Researcher: The binder covers a patch of helix, strand and loop on Regulator, a Salmonella protein, including the very end of the chain shown.

The target sequence is: MGESIITNIISIIRERQSADNAPVKIRDIADAAGLSIYQVRSYLEQLRAVGVLEKVNAGKGAPGLWRLL

The starting antibody Fv is: VH: QVQLQQSGPRLVRPSQTLSLTCAISGDSISSSGVLWSWIRQSPSRGLEWLGRTYVSNPGSNYYAVSVKSRITVNPDTSRNQFTLQLNSVTPEDTALYYCARQLSPAKPDSSIDYWGQGTLVTVSS VL: QSALTQPASVSGSPGQSITISCTGTSSDVDSFLFVSWYQQHPDKAPKVLLYDASKRPSGVSSRFSGSKSGNTASLTISGLQAEDQADYHCSSIILANGWVFGGGTKLTVL

What does that surface offer?

Modeller: Hydrophobic side chains such as Ile6, Val50, Val52 and Leu69, along with accessible backbone. Target residues carry no prefix, while H: and L: mark the binder's heavy and light chains, each numbered sequentially. Every structure and outcome here is a computed prediction, not a laboratory measurement.

Researcher: Each trial is compared with the parent, the best design so far. H:Lys107 grazes Arg14. Does H:Lys107→Pro bind more tightly?

Modeller: No, predicted binding is weaker. Proline makes no lasting contact, the binder shifts, and hydrogen bonds to the Gly51 and Leu69 backbones disappear. Its ring may constrain CDR-H3 unfavorably.

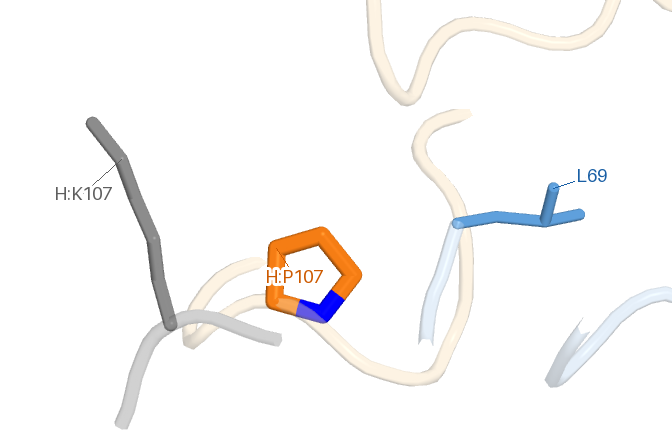
H:Lys107→Pro is shown near Leu69, with the old side chain gray, the new one orange and the target blue. Here and below, any dashes link polar atoms that lie close in one sampled model; the text goes by what most predictions agree on, which may be fewer bonds.

Researcher: H:Tyr54 rests on Leu69, H:Pro105 contacts Arg14 and Val52, and L:Leu95 nestles among Ile6, Gln46, Leu47 and Val50. Does combining H:Tyr54→Val, H:Pro105→Ile and L:Leu95→Asp gain or lose affinity?

Modeller: It loses a great deal of predicted affinity. The binder cannot be placed reliably, so new contacts are unknown. Burying aspartate among hydrophobic residues is plausibly costly, but any of the mutations could contribute.

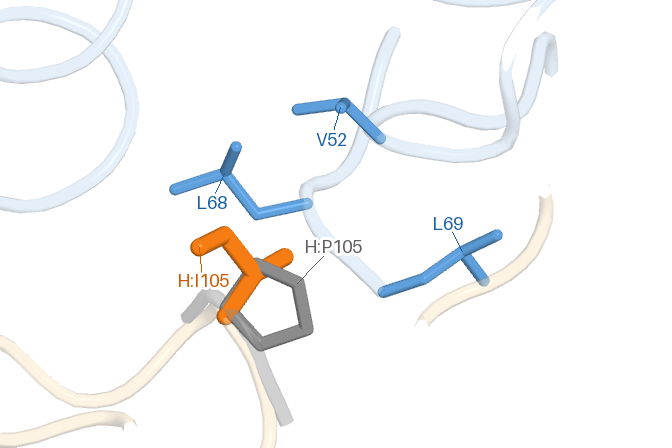
H:Pro105→Ile is shown with Val52, Leu68 and Leu69.

Researcher: H:Pro58 brushes Arg67, L:Ile93 lies against Val50 and Val52, and L:Ile94 skims Val50. What happens with H:Pro58→Ser, L:Ile93→Leu and L:Ile94→Thr?

Modeller: Predicted affinity rises, making this the parent. H:Ser58 hydrogen-bonds to Glu54, and both light-chain positions keep their contacts, though L:Trp99 loses its bond to the Val50 backbone. The hydroxyl may suit that acidic strand residue, but its contribution is not isolated.

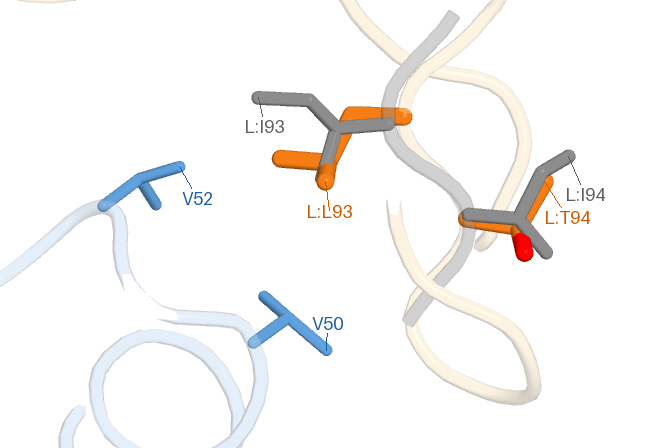
L:Ile93→Leu and L:Ile94→Thr appear beside Val50 and Val52.

Researcher: H:Asn57 and H:Lys107 lightly touch Arg67 and Arg14 respectively, while L:Asp30 leans on Ile6. Do H:Asn57→Gly, H:Lys107→Thr and L:Asp30→Gly together tighten binding?

Modeller: No, modelled binding is weaker. H:Gly57 has no stable contact, H:Thr107 still grazes Arg14, and L:Gly30 trades Ile6 packing for a hydrogen bond from its backbone to Ser4. The glycines may make their loops too flexible.

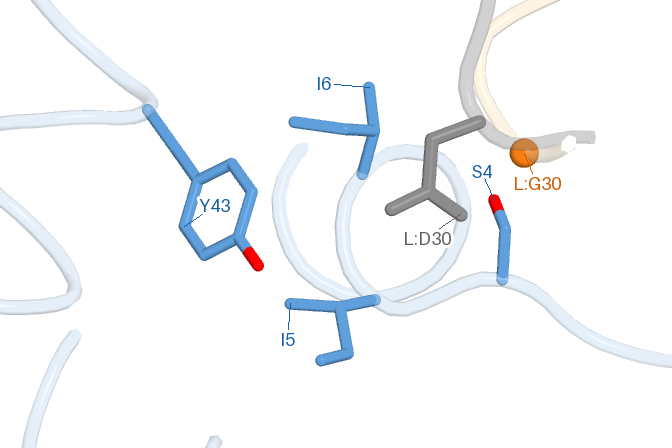
L:Asp30→Gly is shown with Ser4, Ile5, Ile6 and Tyr43.

Researcher: H:Tyr54→Ala and L:Leu95→Gln replace the ring on Leu69 and the leucine against Ile6, Gln46 and Leu47. Is affinity gained or lost?

Modeller: The prediction is a large loss, with no dependable binding arrangement. Both failed combinations at these two positions strip away hydrophobic surface, suggesting that at least one needs it.

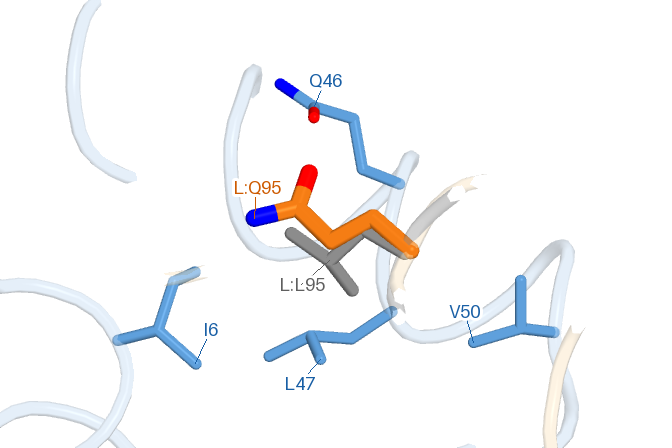
L:Leu95→Gln appears among Ile6, Gln46, Leu47 and Val50.

Researcher: H:Gly33, in CDR-H1, has no consistent target contact. What happens to affinity with H:Gly33→Asn?

Modeller: Computed affinity rises, and this becomes the parent. The asparagine hydrogen-bonds to Asn21 and the Leu69 backbone, and also packs against Leu69. H:Leu35 now meets Leu69 and H:Asn57 bonds to Glu54, although H:Tyr62 and H:Ala106 lose bonds to the target backbone. An amide can both donate and accept hydrogen bonds, which probably helps it bridge the loop and the chain end.

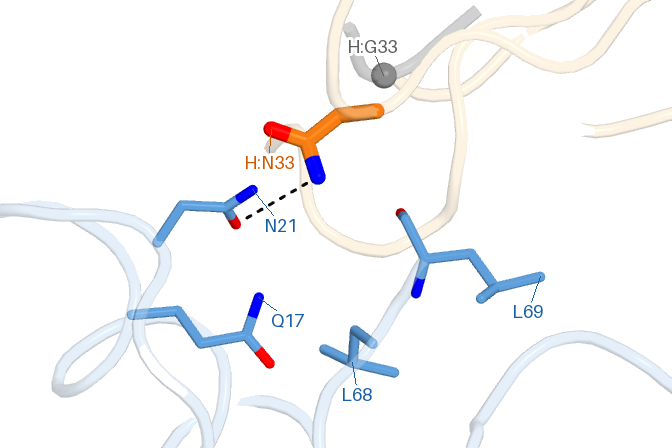
H:Gly33→Asn is shown with Gln17, Asn21, Leu68 and Leu69.

Researcher: H:Arg52 bonds to the Gly51 backbone, H:Pro105 contacts Arg14 and Val52, and L:Leu33 covers Ile6. Is binding tighter with H:Arg52→Gln, H:Pro105→Trp and L:Leu33→Met?

Modeller: No, it is predicted to be far weaker. Those contacts survive, tryptophan adds Leu68 and Leu69, and methionine adds Thr7. However, H:Asn33 loses Leu69 and H:Asn57 loses its Glu54 bond. The bulky indole may displace better interactions, though the blame cannot be assigned.

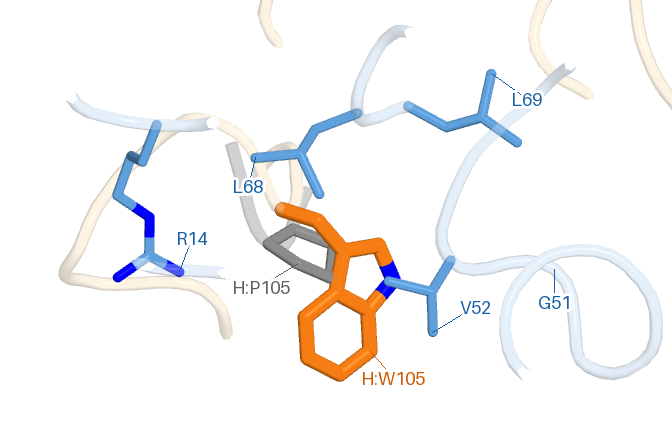
H:Pro105→Trp appears with Arg14, Gly51, Val52, Leu68 and Leu69.

Researcher: H:Leu35 sits against Leu69, and L:Phe34 against Ile10. Does pairing H:Leu35→Phe with L:Phe34→Leu gain or lose affinity?

Modeller: It gains predicted affinity, and both mutations carry forward. H:Phe35 stays on Leu69, L:Leu34 gives up Ile10 and just reaches Arg14, and H:Pro108 settles against Arg14. The larger ring may cover Leu69 better, or the smaller leucine may give CDR-H3 room.

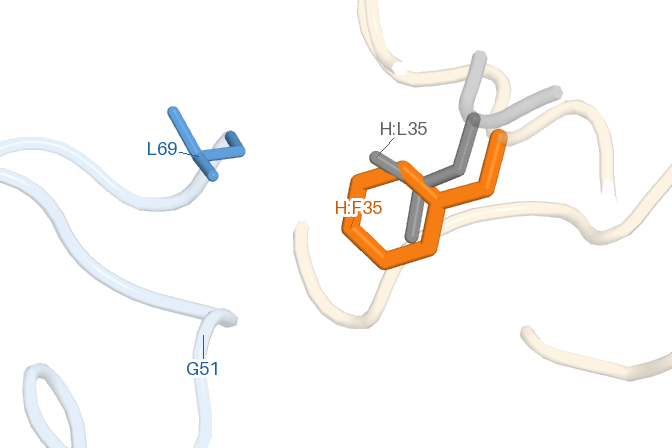
H:Leu35→Phe is shown beside Gly51 and Leu69.

Researcher: H:Arg52 still bonds to Gly51, while H:Asn57 skims Asn21, Glu54 and Arg67. What do H:Arg52→Val and H:Asn57→Pro do to affinity?

Modeller: Modelled affinity falls. Valine makes no persistent contact, and H:Asn33 loses its Asn21 bond. Proline packs against Arg67 and some contacts form elsewhere, but these apparently fail to compensate. Valine has neither arginine's reach nor its side-chain donors.

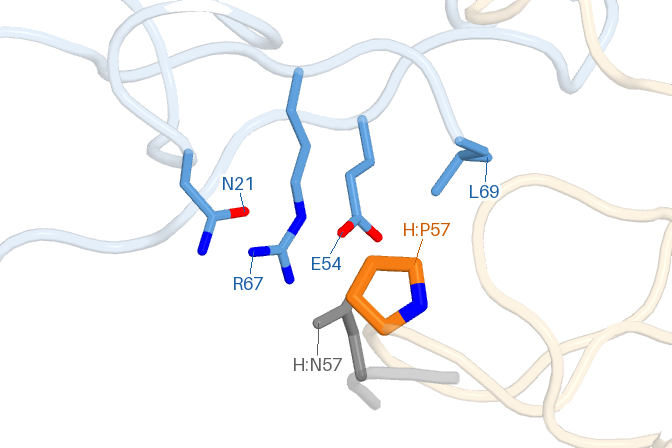
H:Asn57→Pro appears with Asn21, Glu54, Arg67 and Leu69.

Researcher: L:Ser27, in CDR-L1, makes no regular contact. Does L:Ser27→Asn bind more tightly?

Modeller: No, predicted binding is essentially unchanged, so the parent stays. Asparagine does not engage the target either, probably because the position is too distant.

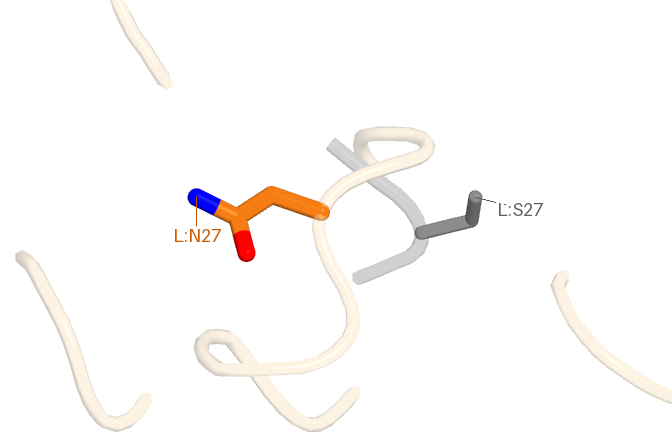
L:Ser27→Asn is shown with no target residue near enough to draw.

Researcher: L:Ser31 also lacks a steady partner. Does L:Ser31→Asn gain or lose affinity?

Modeller: Neither; computed affinity is conserved, and the mutation is not kept. The asparagine finds no partner. Neighboring L:Asp30 gains hydrogen bonds to Ser4 and the Ile6 backbone, but these may merely replace bonds to water.

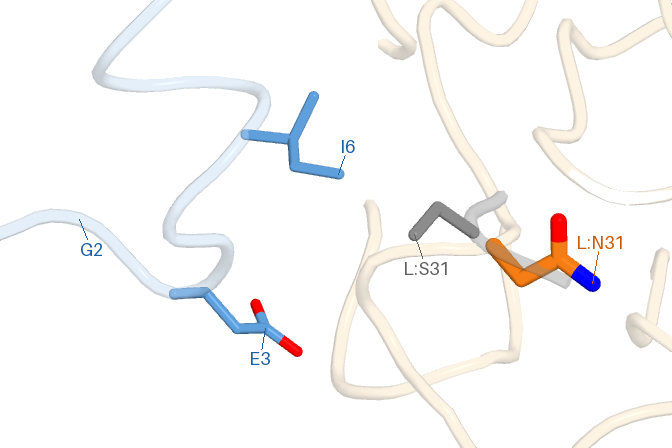
L:Ser31→Asn appears near Gly2, Glu3 and Ile6.

Researcher: H:Tyr54 rests on Leu69, H:Lys107 grazes Arg14, and L:Thr94 brushes Val50. What happens with H:Tyr54→Arg, H:Lys107→Ser and L:Thr94→Asn?

Modeller: Predicted affinity falls sharply. H:Arg54 packs against Leu69 and bonds to its backbone, and the other two keep their glancing contacts. H:Asn33, however, loses its hold on both Asn21 and Leu69. Arginine may compete with it for the chain end.

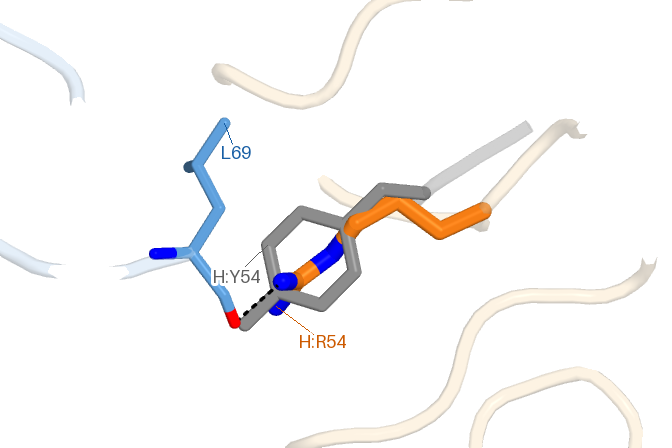
H:Tyr54→Arg is shown beside Leu69.

Researcher: H:Ser58 now only just touches Glu54, and H:Ala106 lies against Leu68. Do H:Ser58→Val and H:Ala106→Asp tighten binding?

Modeller: No, binding is expected to be much weaker. Valine has no lasting contact. Aspartate keeps Leu68 and bonds to Gln17 and, backbone to backbone, Leu69, yet H:Asn33 again loses its interactions. Placing a charge beside Leu68 may cost more than the new bonds return.

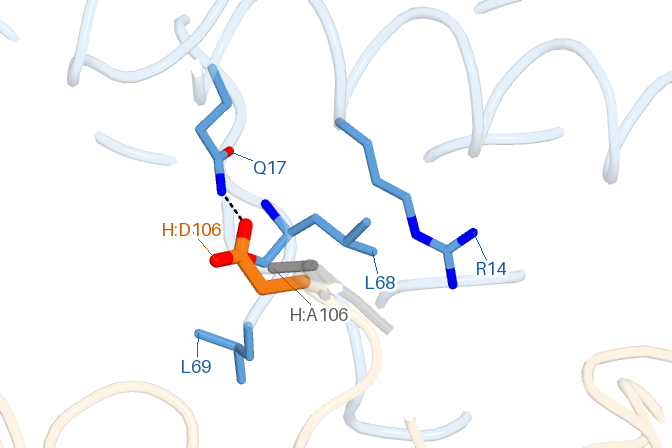
H:Ala106→Asp appears with Arg14, Gln17, Leu68 and Leu69.

Researcher: H:Arg52→Lys keeps the positive charge on the residue that bonds to the Gly51 backbone. Does it gain or lose affinity?

Modeller: It loses heavily in the prediction. Lysine merely brushes Val50 and Gly51, and H:Asn33 loses its grip on Asn21 and Leu69. Since this mutation stands alone, charge seems insufficient here. Arginine's longer reach and flat guanidinium group probably help position the heavy chain.

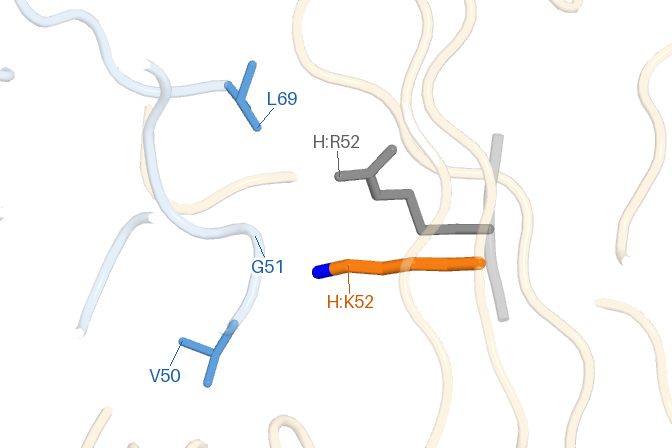
H:Arg52→Lys is shown with Val50, Gly51 and Leu69.

Researcher: H:Phe35 and H:Tyr54 both press against Leu69. What happens with H:Phe35→Ile and H:Tyr54→Ile?

Modeller: Computed affinity drops steeply. H:Ile54 still packs there, but H:Ile35 hardly reaches, and H:Asn33 loses its bonds and packing. Isoleucine is hydrophobic too, so the size and shape of the rings probably matter for enclosing Leu69.

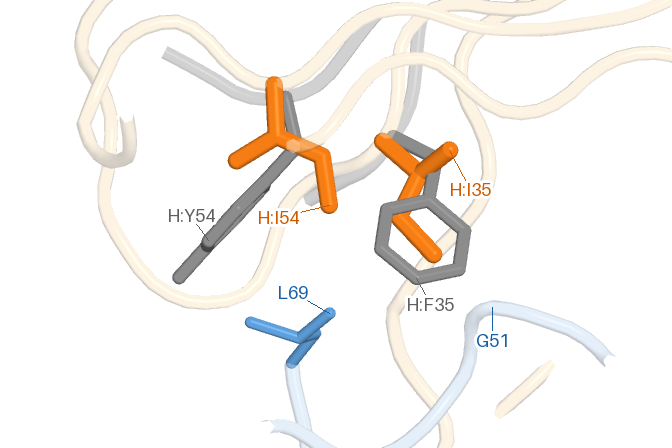
H:Phe35→Ile and H:Tyr54→Ile appear beside Gly51 and Leu69.

Researcher: H:Ser56, in CDR-H2, has no settled contact. Does H:Ser56→Gly bind more tightly?

Modeller: No, modelled binding is about the same, and the parent remains. Glycine makes no steady contact either, so this side chain seems dispensable. H:Ser58 regains its Glu54 bond without evident benefit.

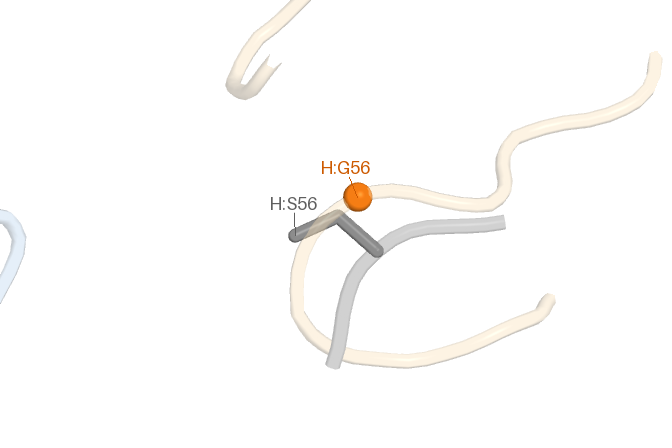
H:Ser56→Gly is shown with no target residue within drawing range.

Researcher: H:Asn33 bridges Asn21 and Leu69, while H:Lys107 skims Arg14. Does combining H:Asn33→Gly and H:Lys107→Ser gain or lose affinity?

Modeller: It loses predicted affinity. Serine still skims Arg14, but glycine retains only a faint touch on Leu69. Losing the bridge is the likely cause, given the earlier gain from asparagine alone, though the serine may contribute.

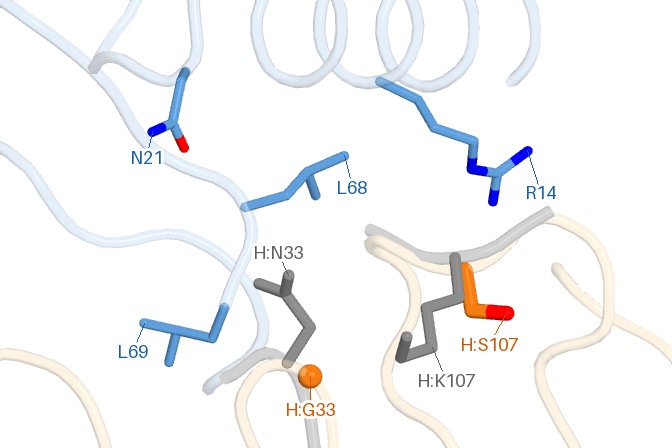
H:Asn33→Gly and H:Lys107→Ser appear with Arg14, Asn21, Leu68 and Leu69.

Researcher: What happens when H:Asn33→Thr changes that bridging residue and H:Tyr54→Trp enlarges the ring on Leu69?

Modeller: Expected affinity falls. Tryptophan maintains the packing, but threonine has no stable contact. Its shorter, branched side chain probably cannot stand in for the amide, while the effect of tryptophan alone is unknown.

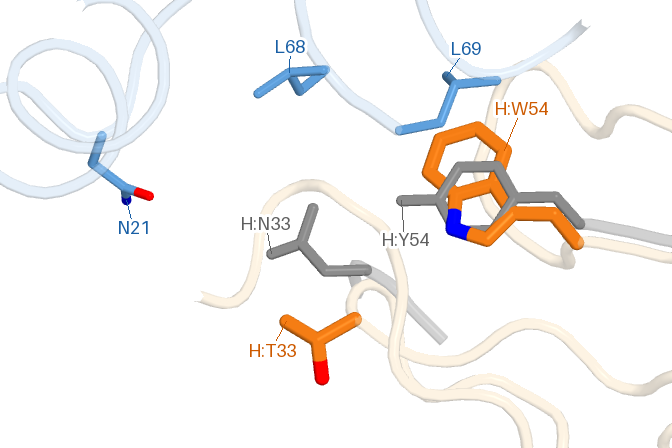
H:Asn33→Thr and H:Tyr54→Trp are shown with Asn21, Leu68 and Leu69.

Researcher: Which design comes out best overall?

Modeller: The one carrying H:Gly33→Asn, H:Leu35→Phe, H:Pro58→Ser, L:Phe34→Leu, L:Ile93→Leu and L:Ile94→Thr. It is predicted to bind far better than the starting design, with a confidently modelled interface.

Its sequence is: VH: QVQLQQSGPRLVRPSQTLSLTCAISGDSISSSNVFWSWIRQSPSRGLEWLGRTYVSNSGSNYYAVSVKSRITVNPDTSRNQFTLQLNSVTPEDTALYYCARQLSPAKPDSSIDYWGQGTLVTVSS VL: QSALTQPASVSGSPGQSITISCTGTSSDVDSFLLVSWYQQHPDKAPKVLLYDASKRPSGVSSRFSGSKSGNTASLTISGLQAEDQADYHCSSLTLANGWVFGGGTKLTVL

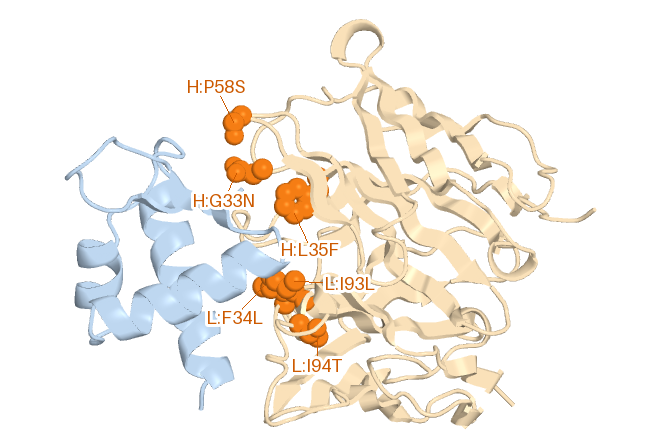
The whole final complex shows the target in pale blue, the binder in pale orange and side chains that differ from the start as orange spheres.

Researcher: What does this target want from a binder?

Modeller: The predictions favor enclosing Leu69 with aromatic rings at H:Phe35 and H:Tyr54, a hydrogen bond from H:Ser104, and an amide at H:Asn33 that also reaches Asn21. They favor arginine at H:Arg52 for the Gly51 backbone. The evidence for H:Asn33 and H:Arg52 is firmest, because single mutations support both.

Elsewhere, the favored design uses compact, nonpolar H:Pro105, H:Ala106 and H:Pro108 against Val52, Leu68 and Arg14. Hydrophobic L:Leu33, L:Leu93, L:Leu95 and L:Trp99, together with H:Tyr62, cover Ile6, Val50 and Val52.

The predictions argue against lysine replacing H:Arg52 and proline replacing H:Lys107. Less certainly, since these came in combinations, they disfavor polar replacements for L:Leu95, bulk at H:Pro105 and charge at H:Tyr54 or H:Ala106. Extra contacts bring no predicted gain when they come at the expense of the H:Asn33 bridge.